# An antibody Fv against 26S proteasome non-ATPase regulatory subunit 13

## The starting interface

The starting Fv lay across a mostly helical surface of 26S proteasome non-ATPase regulatory subunit 13. Binding was never measured; all structures and outcomes came from computational prediction.

Target: MRDVSGFLKQQQSNSTTPEMATEWHTLEELHNKRLWHQLTLRLTDFVKDPCFKTGDGLIQLYDNFISDFEHRINPLSLMEIILYVARQMKDPKDAITFLEKTKEKVS

Starting design: VH: EVQLVQSGAEVKKPGSSVKVSCKASGYTFTSYAIHWVRQAPGQGLEWIGYIYLEDGVTKYAQKFQGRVTLTSDKSTSTAYMELSSLRSEDTAVYYCARRPIGASYFDVWGQGTTVTVSS VL: DIQMTQSPSSLSASVGDRVTITCRASEHIAKSLSWYQQKPGKVPKLLIYNANNLEEGVPSRFSGSGSGTDFTLTISSLQPEDVATYYCQHNFLRTYTFGQGTRLEIK

Co-folded model of the target and the binder:
């Protein structure tokens, strides 16, 4: 798990359902093919999956994957993703800090 | 095998600029970011910024914003760091380091380039 | 920018001792933290990434823990070759800051 491919493959291997494993694989394919619009559409739905309701999985998804191509994501979709990640943060102060650090990326 | 080879030492006067090169070999240059880190004599490590080699996107530490420019040349697999308006406190060893896209860490470092700023 | 504060600034310990170095982030950074070892005259070497993942080839006496703001590097049984300066580094949201370093020596 030393790069994007390693991260995504580990997530595929660690998936508890075939549907989740398939979605991780789809995200990998879209990323490798540079299909940024399709990847963005998938991600805006994927971050809402119930598997992210516990722990810091969305923050890890953002840090390890989304952040490397965030400049490829249209501002409205990026804002939706950022807002959803912030909602999953346990401490409101941390959520505010995250939003402050990311707000310029969507303007 | 995988190597980052940096340009030689530089001696500069205050107010001038320096451009350090970092030539990559043994891997697919565009699948990585190149980061720049410096270390003043007897001091710790200080991050300067990075460049994504595929599309030229850069990010700089606030301290260096406005004074640093990171560029690259895909045809020669070389990244460059230019630091302007040099001061004596810019005296340091400057490292390039690569980061795989999606990774959180630097896996290969250049040998370092000593830049000395003195009058 | 997020500040990283290491404790202690320097440390002397005996061979075989358990050594603990801490790193505190000024803001929540999830597990976006790495540990580096730098021996005199050498380039830094990665030890731990994503807070608790041991880099390939690094001795198992090294371990990392923490999430959020408080992180720890532990050497379970100090060896003579572990004399070095240790740095934590955050990578949250693709910005990077090193801690000031902890110099480790043998008594």
């Amino acid at each position: 798990m030393r790069d994007v491919s390693g991260f995504l493959k580990q997530q595929q291997s660690n998936s508890t359902t075939p549907e989740m494993a398939t979605e991780w694989h789809t995200l990998e394919e879209l990323h490798n093919k540079r299909l940024w619009h399709q990847l963005t559409l998938r991600l805006t739905d994927f971050v809402k999956d119930p598997c992210f309701k516990t722990g810091d999985g969305l923050i890890q998804l953002y840090d390890n994957f989304i952040s490397d191509f965030e400049h490829r994501i249209n501002p409205l979709s990026l804002m939706e993703i950022i807002l959803y990640v912030a909602r999953q943060m346990k401490d409101p102060k941390d959520a505010i800090t995250f939003l402050e650090k990311t707000k310029e990326k969507v303007s | 095998e995988v190597q980052l080879v940096q340009s030689g030492a530089e001696v500069k006067k205050p107010g001038s600029s320096v451009k350090v090169s970092c030539k990559a070999s043994g891997y697919t240059f565009t699948s990585y970011a190149i980061h720049w880190v410096r270390q003043a004599p007897g001091q710790g490590l200080e991050w300067i910024g990075y460049i994504y080699l595929e599309d030229g996107v850069t990010k700089y530490a606030q301290k260096f914003q406005g004074r640093v420019t990171l560029t690259s040349d895909k045809s020669t697999s070389t990244a460059y760091m230019e630091l302007s308006s040099l001061r004596s406190e810019d005296t340091a060893v400057y490292y390039c380091a690569r980061r795989p896209i999606g990774a959180s860490y630097f896996d290969v470092w250049g040998q370092g380039t000593t830049v000395t700023v003195s009058s | 920018d997020i500040q990283m504060t290491q404790s202690p600034s320097s440390l002397s310990a005996s061979v075989g001792d358990r050594v603990t170095i801490t790193c505190r982030a000024s803001e929540h950074i999830a597990k976006s933290l790495s540990w580096y070892q730098q021996k005199p005259g050498k380039v830094p070497k990665l030890l731990i990434y994503n807070a608790n993942n041991l880099e390939e080839g690094v001795p198992s006496r090294f371990s990392g823990s923490g999430s959020g703001t408080d992180f720890t590097l532990t050497i379970s049984s100090l060896q003579p070759e572990d004399v070095a300066t240790y740095y934590c580094q955050h990578n949250f949201l693709r910005t990077y800051t090193f801690g000031q370093g902890t110099r480790l020596e043998i008594k």

Numbering is sequential along each chain, and residues without a chain label belong to the target. Heavy-chain Tyr52 and Arg99 converged with light-chain Arg94 on target Asp68, while light-chain Leu93 rested against Tyr62, Phe98 and Lys101. Each trial modified the baseline, the best design so far.

## The light-chain loops and the Asp68 patch

In trial 1, heavy-chain D55K with light-chain S32A and R94F was predicted to disfavor binding. The original side chains had bonded to His71 and Arg72, to Asp63, and to Asp63, Ser67 and Asp68, respectively. The variant had no reliable pose, and the mutations could not be judged separately.

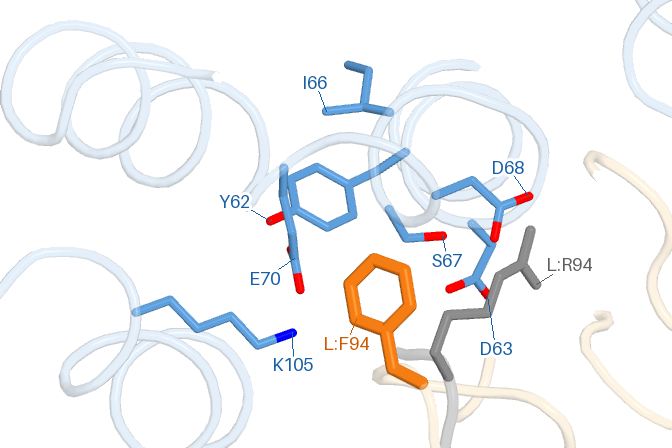
Light-chain R94F near Asp63, Ser67 and Asp68, with the old side chain gray, the new one orange and target residues blue. Each close-up shows one of several predicted models, with close polar atoms joined by dashes; the text counts only contacts that most of the models share.

In our computational screen, light-chain H28E (trial 2) was predicted to weaken binding. The histidine had lain against Asp94, where a second negative charge would plausibly be repelled. The variant could not be placed confidently.

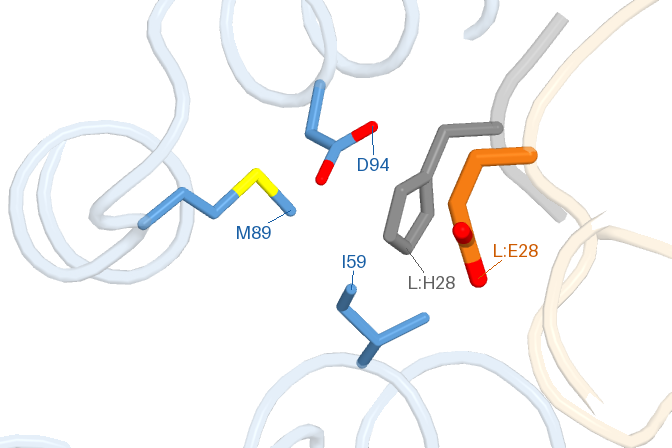
Light-chain H28E near Ile59, Met89 and Asp94.

Given heavy-chain E54R and light-chain R94M (trial 3), the model expected diminished binding. The mutations removed the charges that had paired with Arg34 and Asp68, respectively, and no dependable pose emerged.

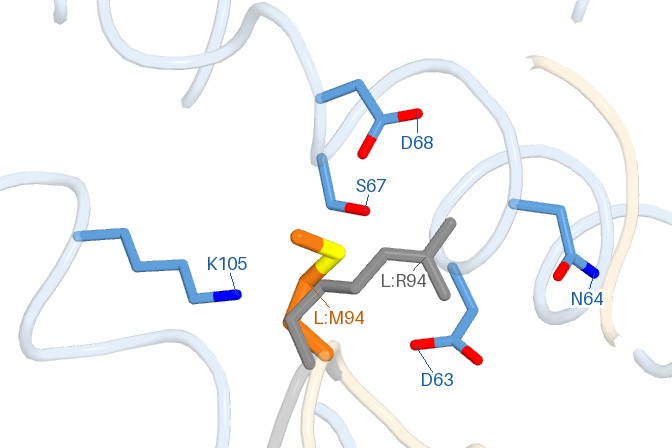
Light-chain R94M near Asp63, Ser67 and Asp68.

Light-chain R94Y alone (trial 4) was likely a setback, according to the prediction. Tyrosine can donate a hydrogen bond but cannot reproduce arginine's salt bridge to Asp68, and the variant's placement was uncertain.

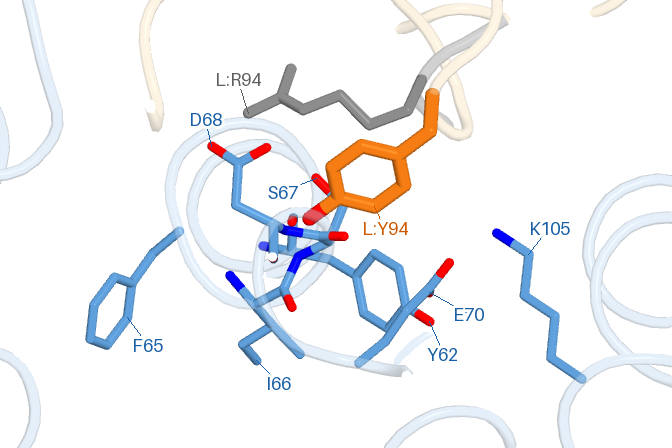
Light-chain R94Y near Ser67, Asp68 and Glu70.

In trial 5, light-chain R94F by itself was predicted to disfavor binding. It too lacked a trustworthy pose, suggesting that bulky rings suited the polar site beside Ser67 and Asp68 poorly.

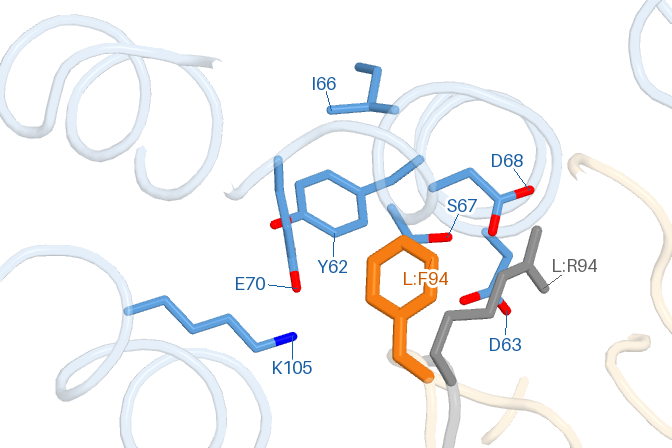
Light-chain R94F near Tyr62, Ser67 and Asp68.

In the screen, heavy-chain A103T with light-chain R94P (trial 6) was predicted to weaken binding. The alanine had only grazed the target's N-terminus and Asp68. Proline removed arginine's polar group and constrained the backbone, but with no clear pose the cause remained open.

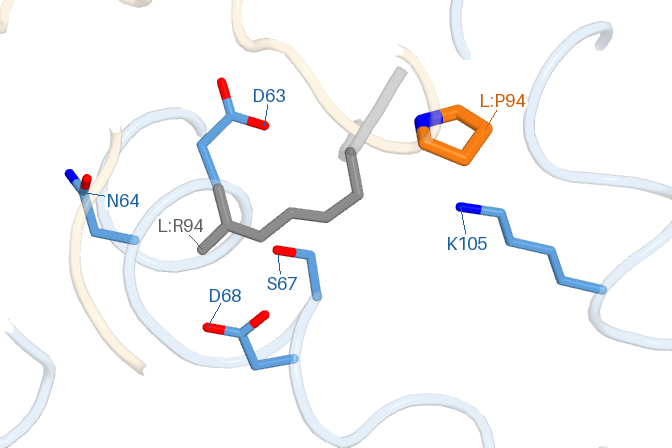
Light-chain R94P near Asp63, Asn64 and Ser67.

## From His71 to Lys9 and Gln10

Given heavy-chain V57H (trial 7), the model expected greatly improved binding, and this variant became the baseline. Valine had packed against His71, whereas histidine only brushed His71 and Asp68. The pose shifted, separating heavy-chain Pro100 from Asp3 and light-chain Phe92 from Ile59. These contacts did not explain the gain.

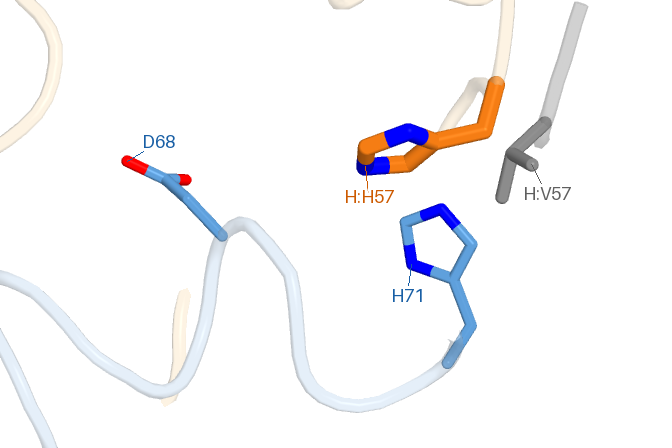
Heavy-chain V57H near Asp68 and His71.

Light-chain Y49L with R94G (trial 8) was likely an improvement, by prediction, and both were carried forward. The tyrosine had scarcely reached Gln10; the leucine packed against Lys9. Glycine gave up arginine's salt bridge to Asp68 but bonded to Ser67 through its backbone. The Fv moved, bringing heavy-chain Thr30 and Ser31 to Asn32. Glycine's small size may have permitted this, although neither mutation was tested alone.

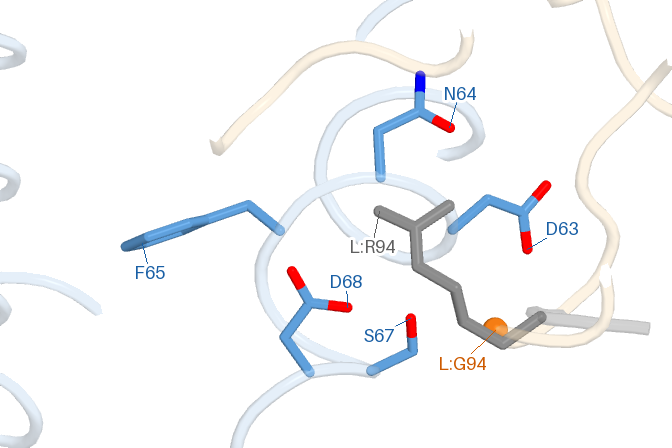
Light-chain R94G near Asp63, Asn64, Ser67 and Asp68.

In trial 9, heavy-chain S104D with light-chain L49Y and F92Y was predicted to disfavor binding. The aspartate kept serine's bonds to Gln10 and added one to Asn64. Light-chain Tyr49 extended to Gln10 and Gln12, and light-chain Tyr92 packed against the previously grazed Lys101. Losses elsewhere, at Asn32 and Gln60, may have outweighed these additions.

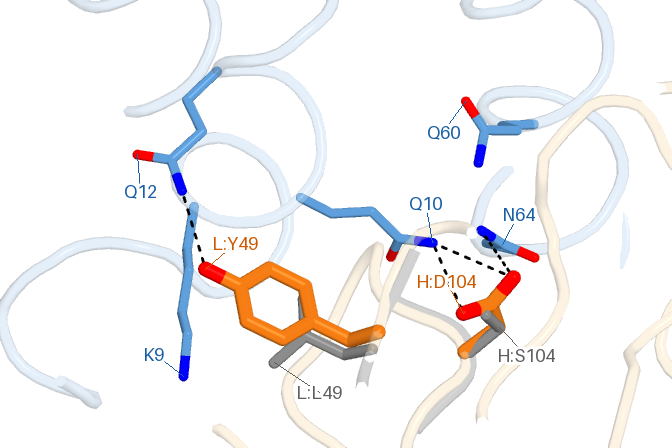
Heavy-chain S104D and light-chain L49Y near Lys9, Gln10, Gln12 and Asn64.

In the screen, heavy-chain Y27R with light-chain L49Y and F92Y (trial 10) was predicted to weaken binding. Heavy-chain position 27 made no lasting contact either way. Light-chain Tyr49 added packing against Gln10, while light-chain Tyr92 touched the target only lightly. The pose shifted, and heavy-chain contacts with Glu28, Asn32 and Asp68 were lost. The recurring tyrosine pair was a plausible but unproven cause.

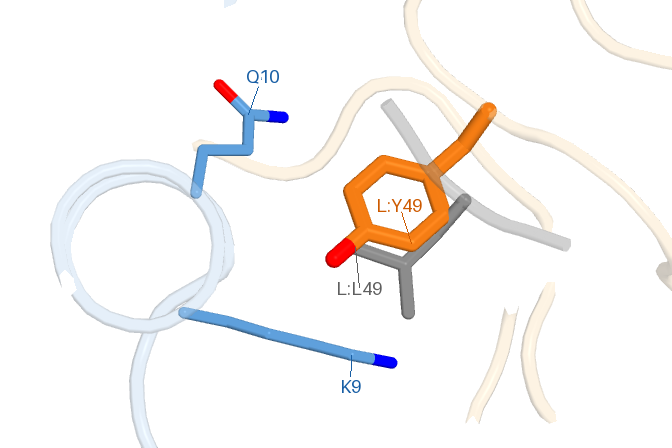
Light-chain L49Y near Lys9 and Gln10.

## The His31–Asn32 region

Given heavy-chain T30S and R99Y with light-chain A30S (trial 11), the model expected sharply diminished binding. Threonine had packed against Asn32, arginine had paired with Asp68, and alanine had fitted against Asp56, Ile59 and Gln60. No convincing pose remained; the lost charge was one possible reason.

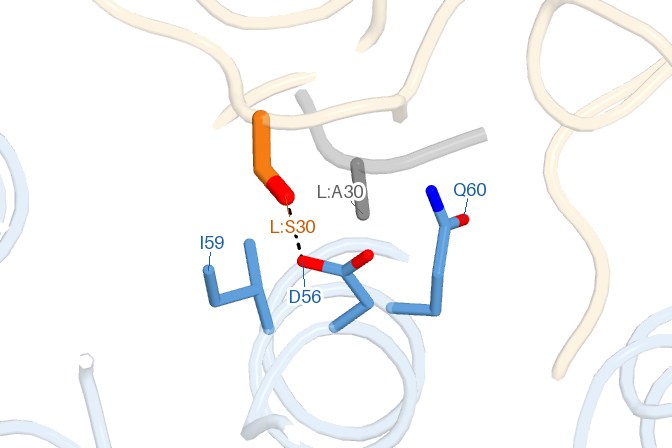
Light-chain A30S near Asp56, Ile59 and Gln60.

Heavy-chain T30W (trial 12) was a predicted setback. The large indole lay against Asp3 instead of Asn32, suggesting that it did not fit threonine's place. Despite new light-chain contacts, the heavy chain lost interactions with Gly6, Trp24 and Glu28.

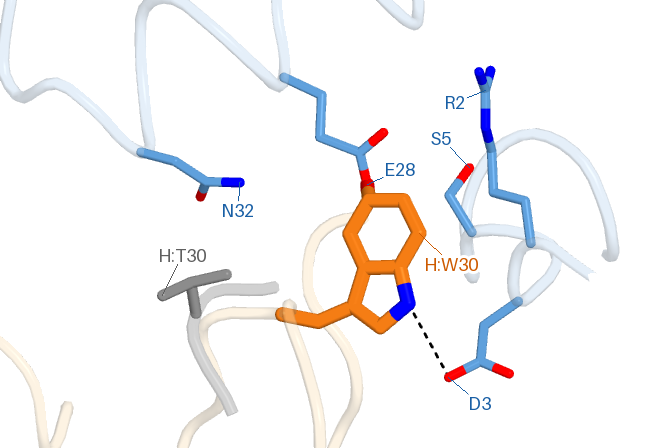
Heavy-chain T30W near Asp3, Glu28 and Asn32.

In trial 13, heavy-chain L53P, D55V and I101K together were predicted to favor binding, and all entered the baseline. Proline, like the leucine before it, made no steady contact. Valine traded aspartate's salt bridge with Arg72 for packing against His31 and Trp36, whose rings suit a nonpolar partner. Isoleucine had packed against Trp24, Glu28 and His31; lysine stayed against His31 and hydrogen-bonded to it and Asn32. Heavy-chain Ser31 lost its bonds to Glu28 and Asn32. The benefit could not be assigned to one mutation.

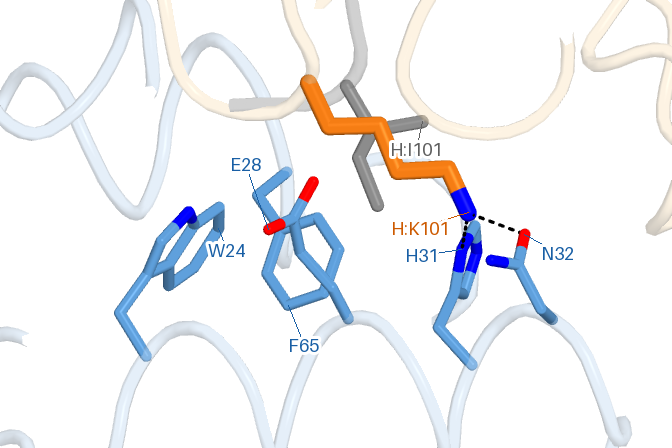
Heavy-chain I101K near Trp24, Glu28, His31 and Asn32.

## The Tyr62–Asp68 stretch

In the screen, heavy-chain Y50R and Y52M with light-chain F92L (trial 14) were predicted to weaken binding substantially. Arginine replaced a hydrogen bond to Asp68 with a salt bridge. Methionine still packed against Asp68 but lost tyrosine's contact with His31 and its bonds to Asp68 and the Asn64 backbone. Leucine lay against Lys101 rather than Thr97 and Phe98. The new charge pair apparently could not compensate.

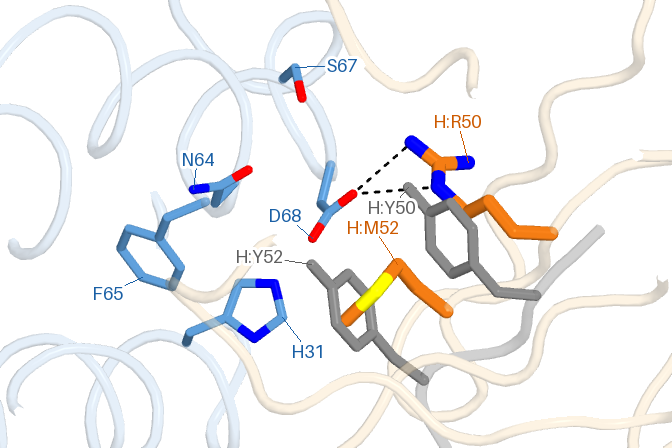
Heavy-chain Y52M and Y50R near His31, Asn64 and Asp68.

Given light-chain L93E (trial 15), the model expected much poorer binding. Leucine had nestled among Tyr62, Phe98, Lys101 and Thr102, with its backbone bonded to Asp63. The variant had no credible pose, probably because burying a carboxylate in this largely nonpolar pocket was costly.

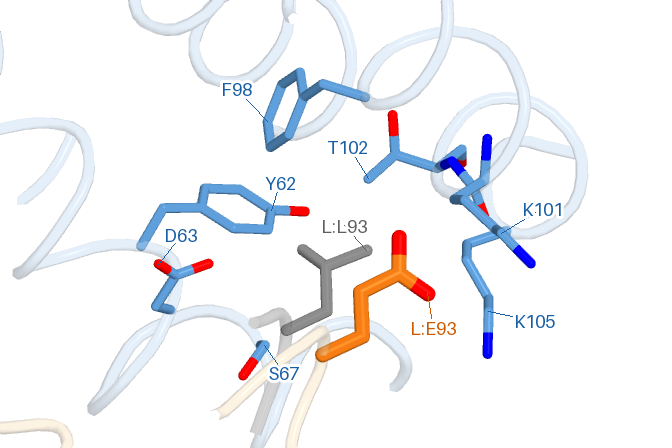
Light-chain L93E near Tyr62, Phe98, Lys101 and Thr102.

Heavy-chain R99Q with G102L (trial 16) was likely a major setback, as modelled. Both original residues had bonded to the Asn64 backbone. Glutamine is shorter than arginine and uncharged, and leucine may have crowded glycine's close approach, but the variant could not be positioned reliably enough to tell.

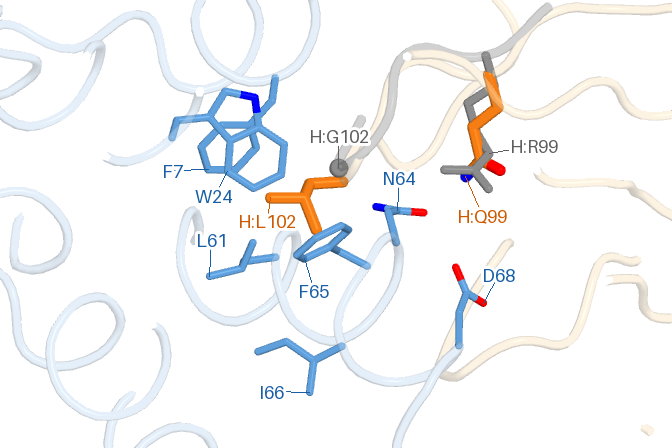
Heavy-chain G102L and R99Q near Trp24, Asn64, Phe65 and Asp68.

In trial 17, heavy-chain Y52W was predicted to disfavor binding. Tryptophan kept the contacts with His31 and Asp68 but lost the bond to the Asn64 backbone, as did heavy-chain Gly102. Although heavy-chain Arg99 gained a salt bridge to Asp68, the larger, hydroxyl-free ring apparently disturbed this tight junction.

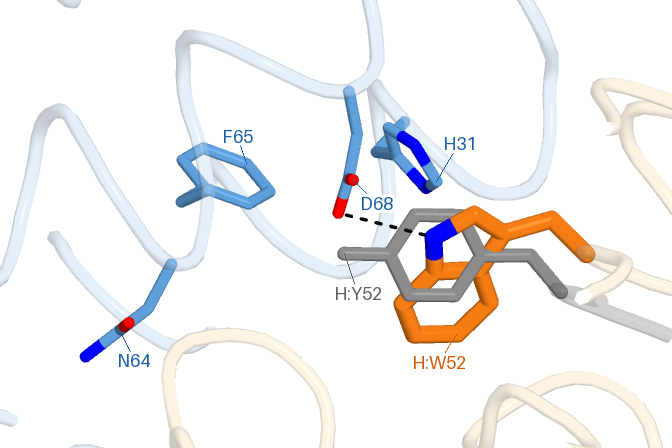
Heavy-chain Y52W near His31, Asn64, Phe65 and Asp68.

## The final interface

The best design came from trial 13 and carried heavy-chain L53P, D55V, V57H and I101K with light-chain Y49L and R94G. It was predicted to bind far better than the starting Fv, with a confidently modelled interface.

Final design: VH: EVQLVQSGAEVKKPGSSVKVSCKASGYTFTSYAIHWVRQAPGQGLEWIGYIYPEVGHTKYAQKFQGRVTLTSDKSTSTAYMELSSLRSEDTAVYYCARRPKGASYFDVWGQGTTVTVSS VL: DIQMTQSPSSLSASVGDRVTITCRASEHIAKSLSWYQQKPGKVPKLLILNANNLEEGVPSRFSGSGSGTDFTLTISSLQPEDVATYYCQHNFLGTYTFGQGTRLEIK

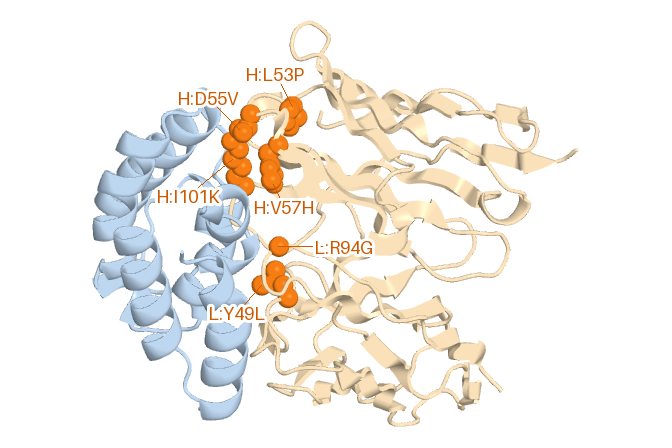
The final complex, with the target pale blue, the binder pale orange and side chains differing from the start as orange spheres.

The predictions favored a hydrogen-bond network along target Asp63, Asn64 and Asp68, supplied by tyrosines at heavy-chain 50 and 52, heavy-chain Arg99, and the backbones of heavy-chain Gly102 and light-chain Gly94. Beside it, they favored nonpolar light-chain Leu93 and Phe92 against the Phe98 pocket. Histidine at heavy-chain 57 gave the clearest single gain, for reasons unresolved. As parts of combined changes, nonpolar heavy-chain Val55 and hydrogen-bonding Lys101 suited the His31 region, and light-chain Leu49 suited the edge near Gln10.

The predictions argued against acidic side chains at light-chain 28 and 93, tryptophan at heavy-chain 30 and 52, and, in the starting pose, aromatic rings at light-chain 94. Added contacts were generally not favored when they came at the expense of the heavy chain's hold on Asn32 and the Asn64 backbone.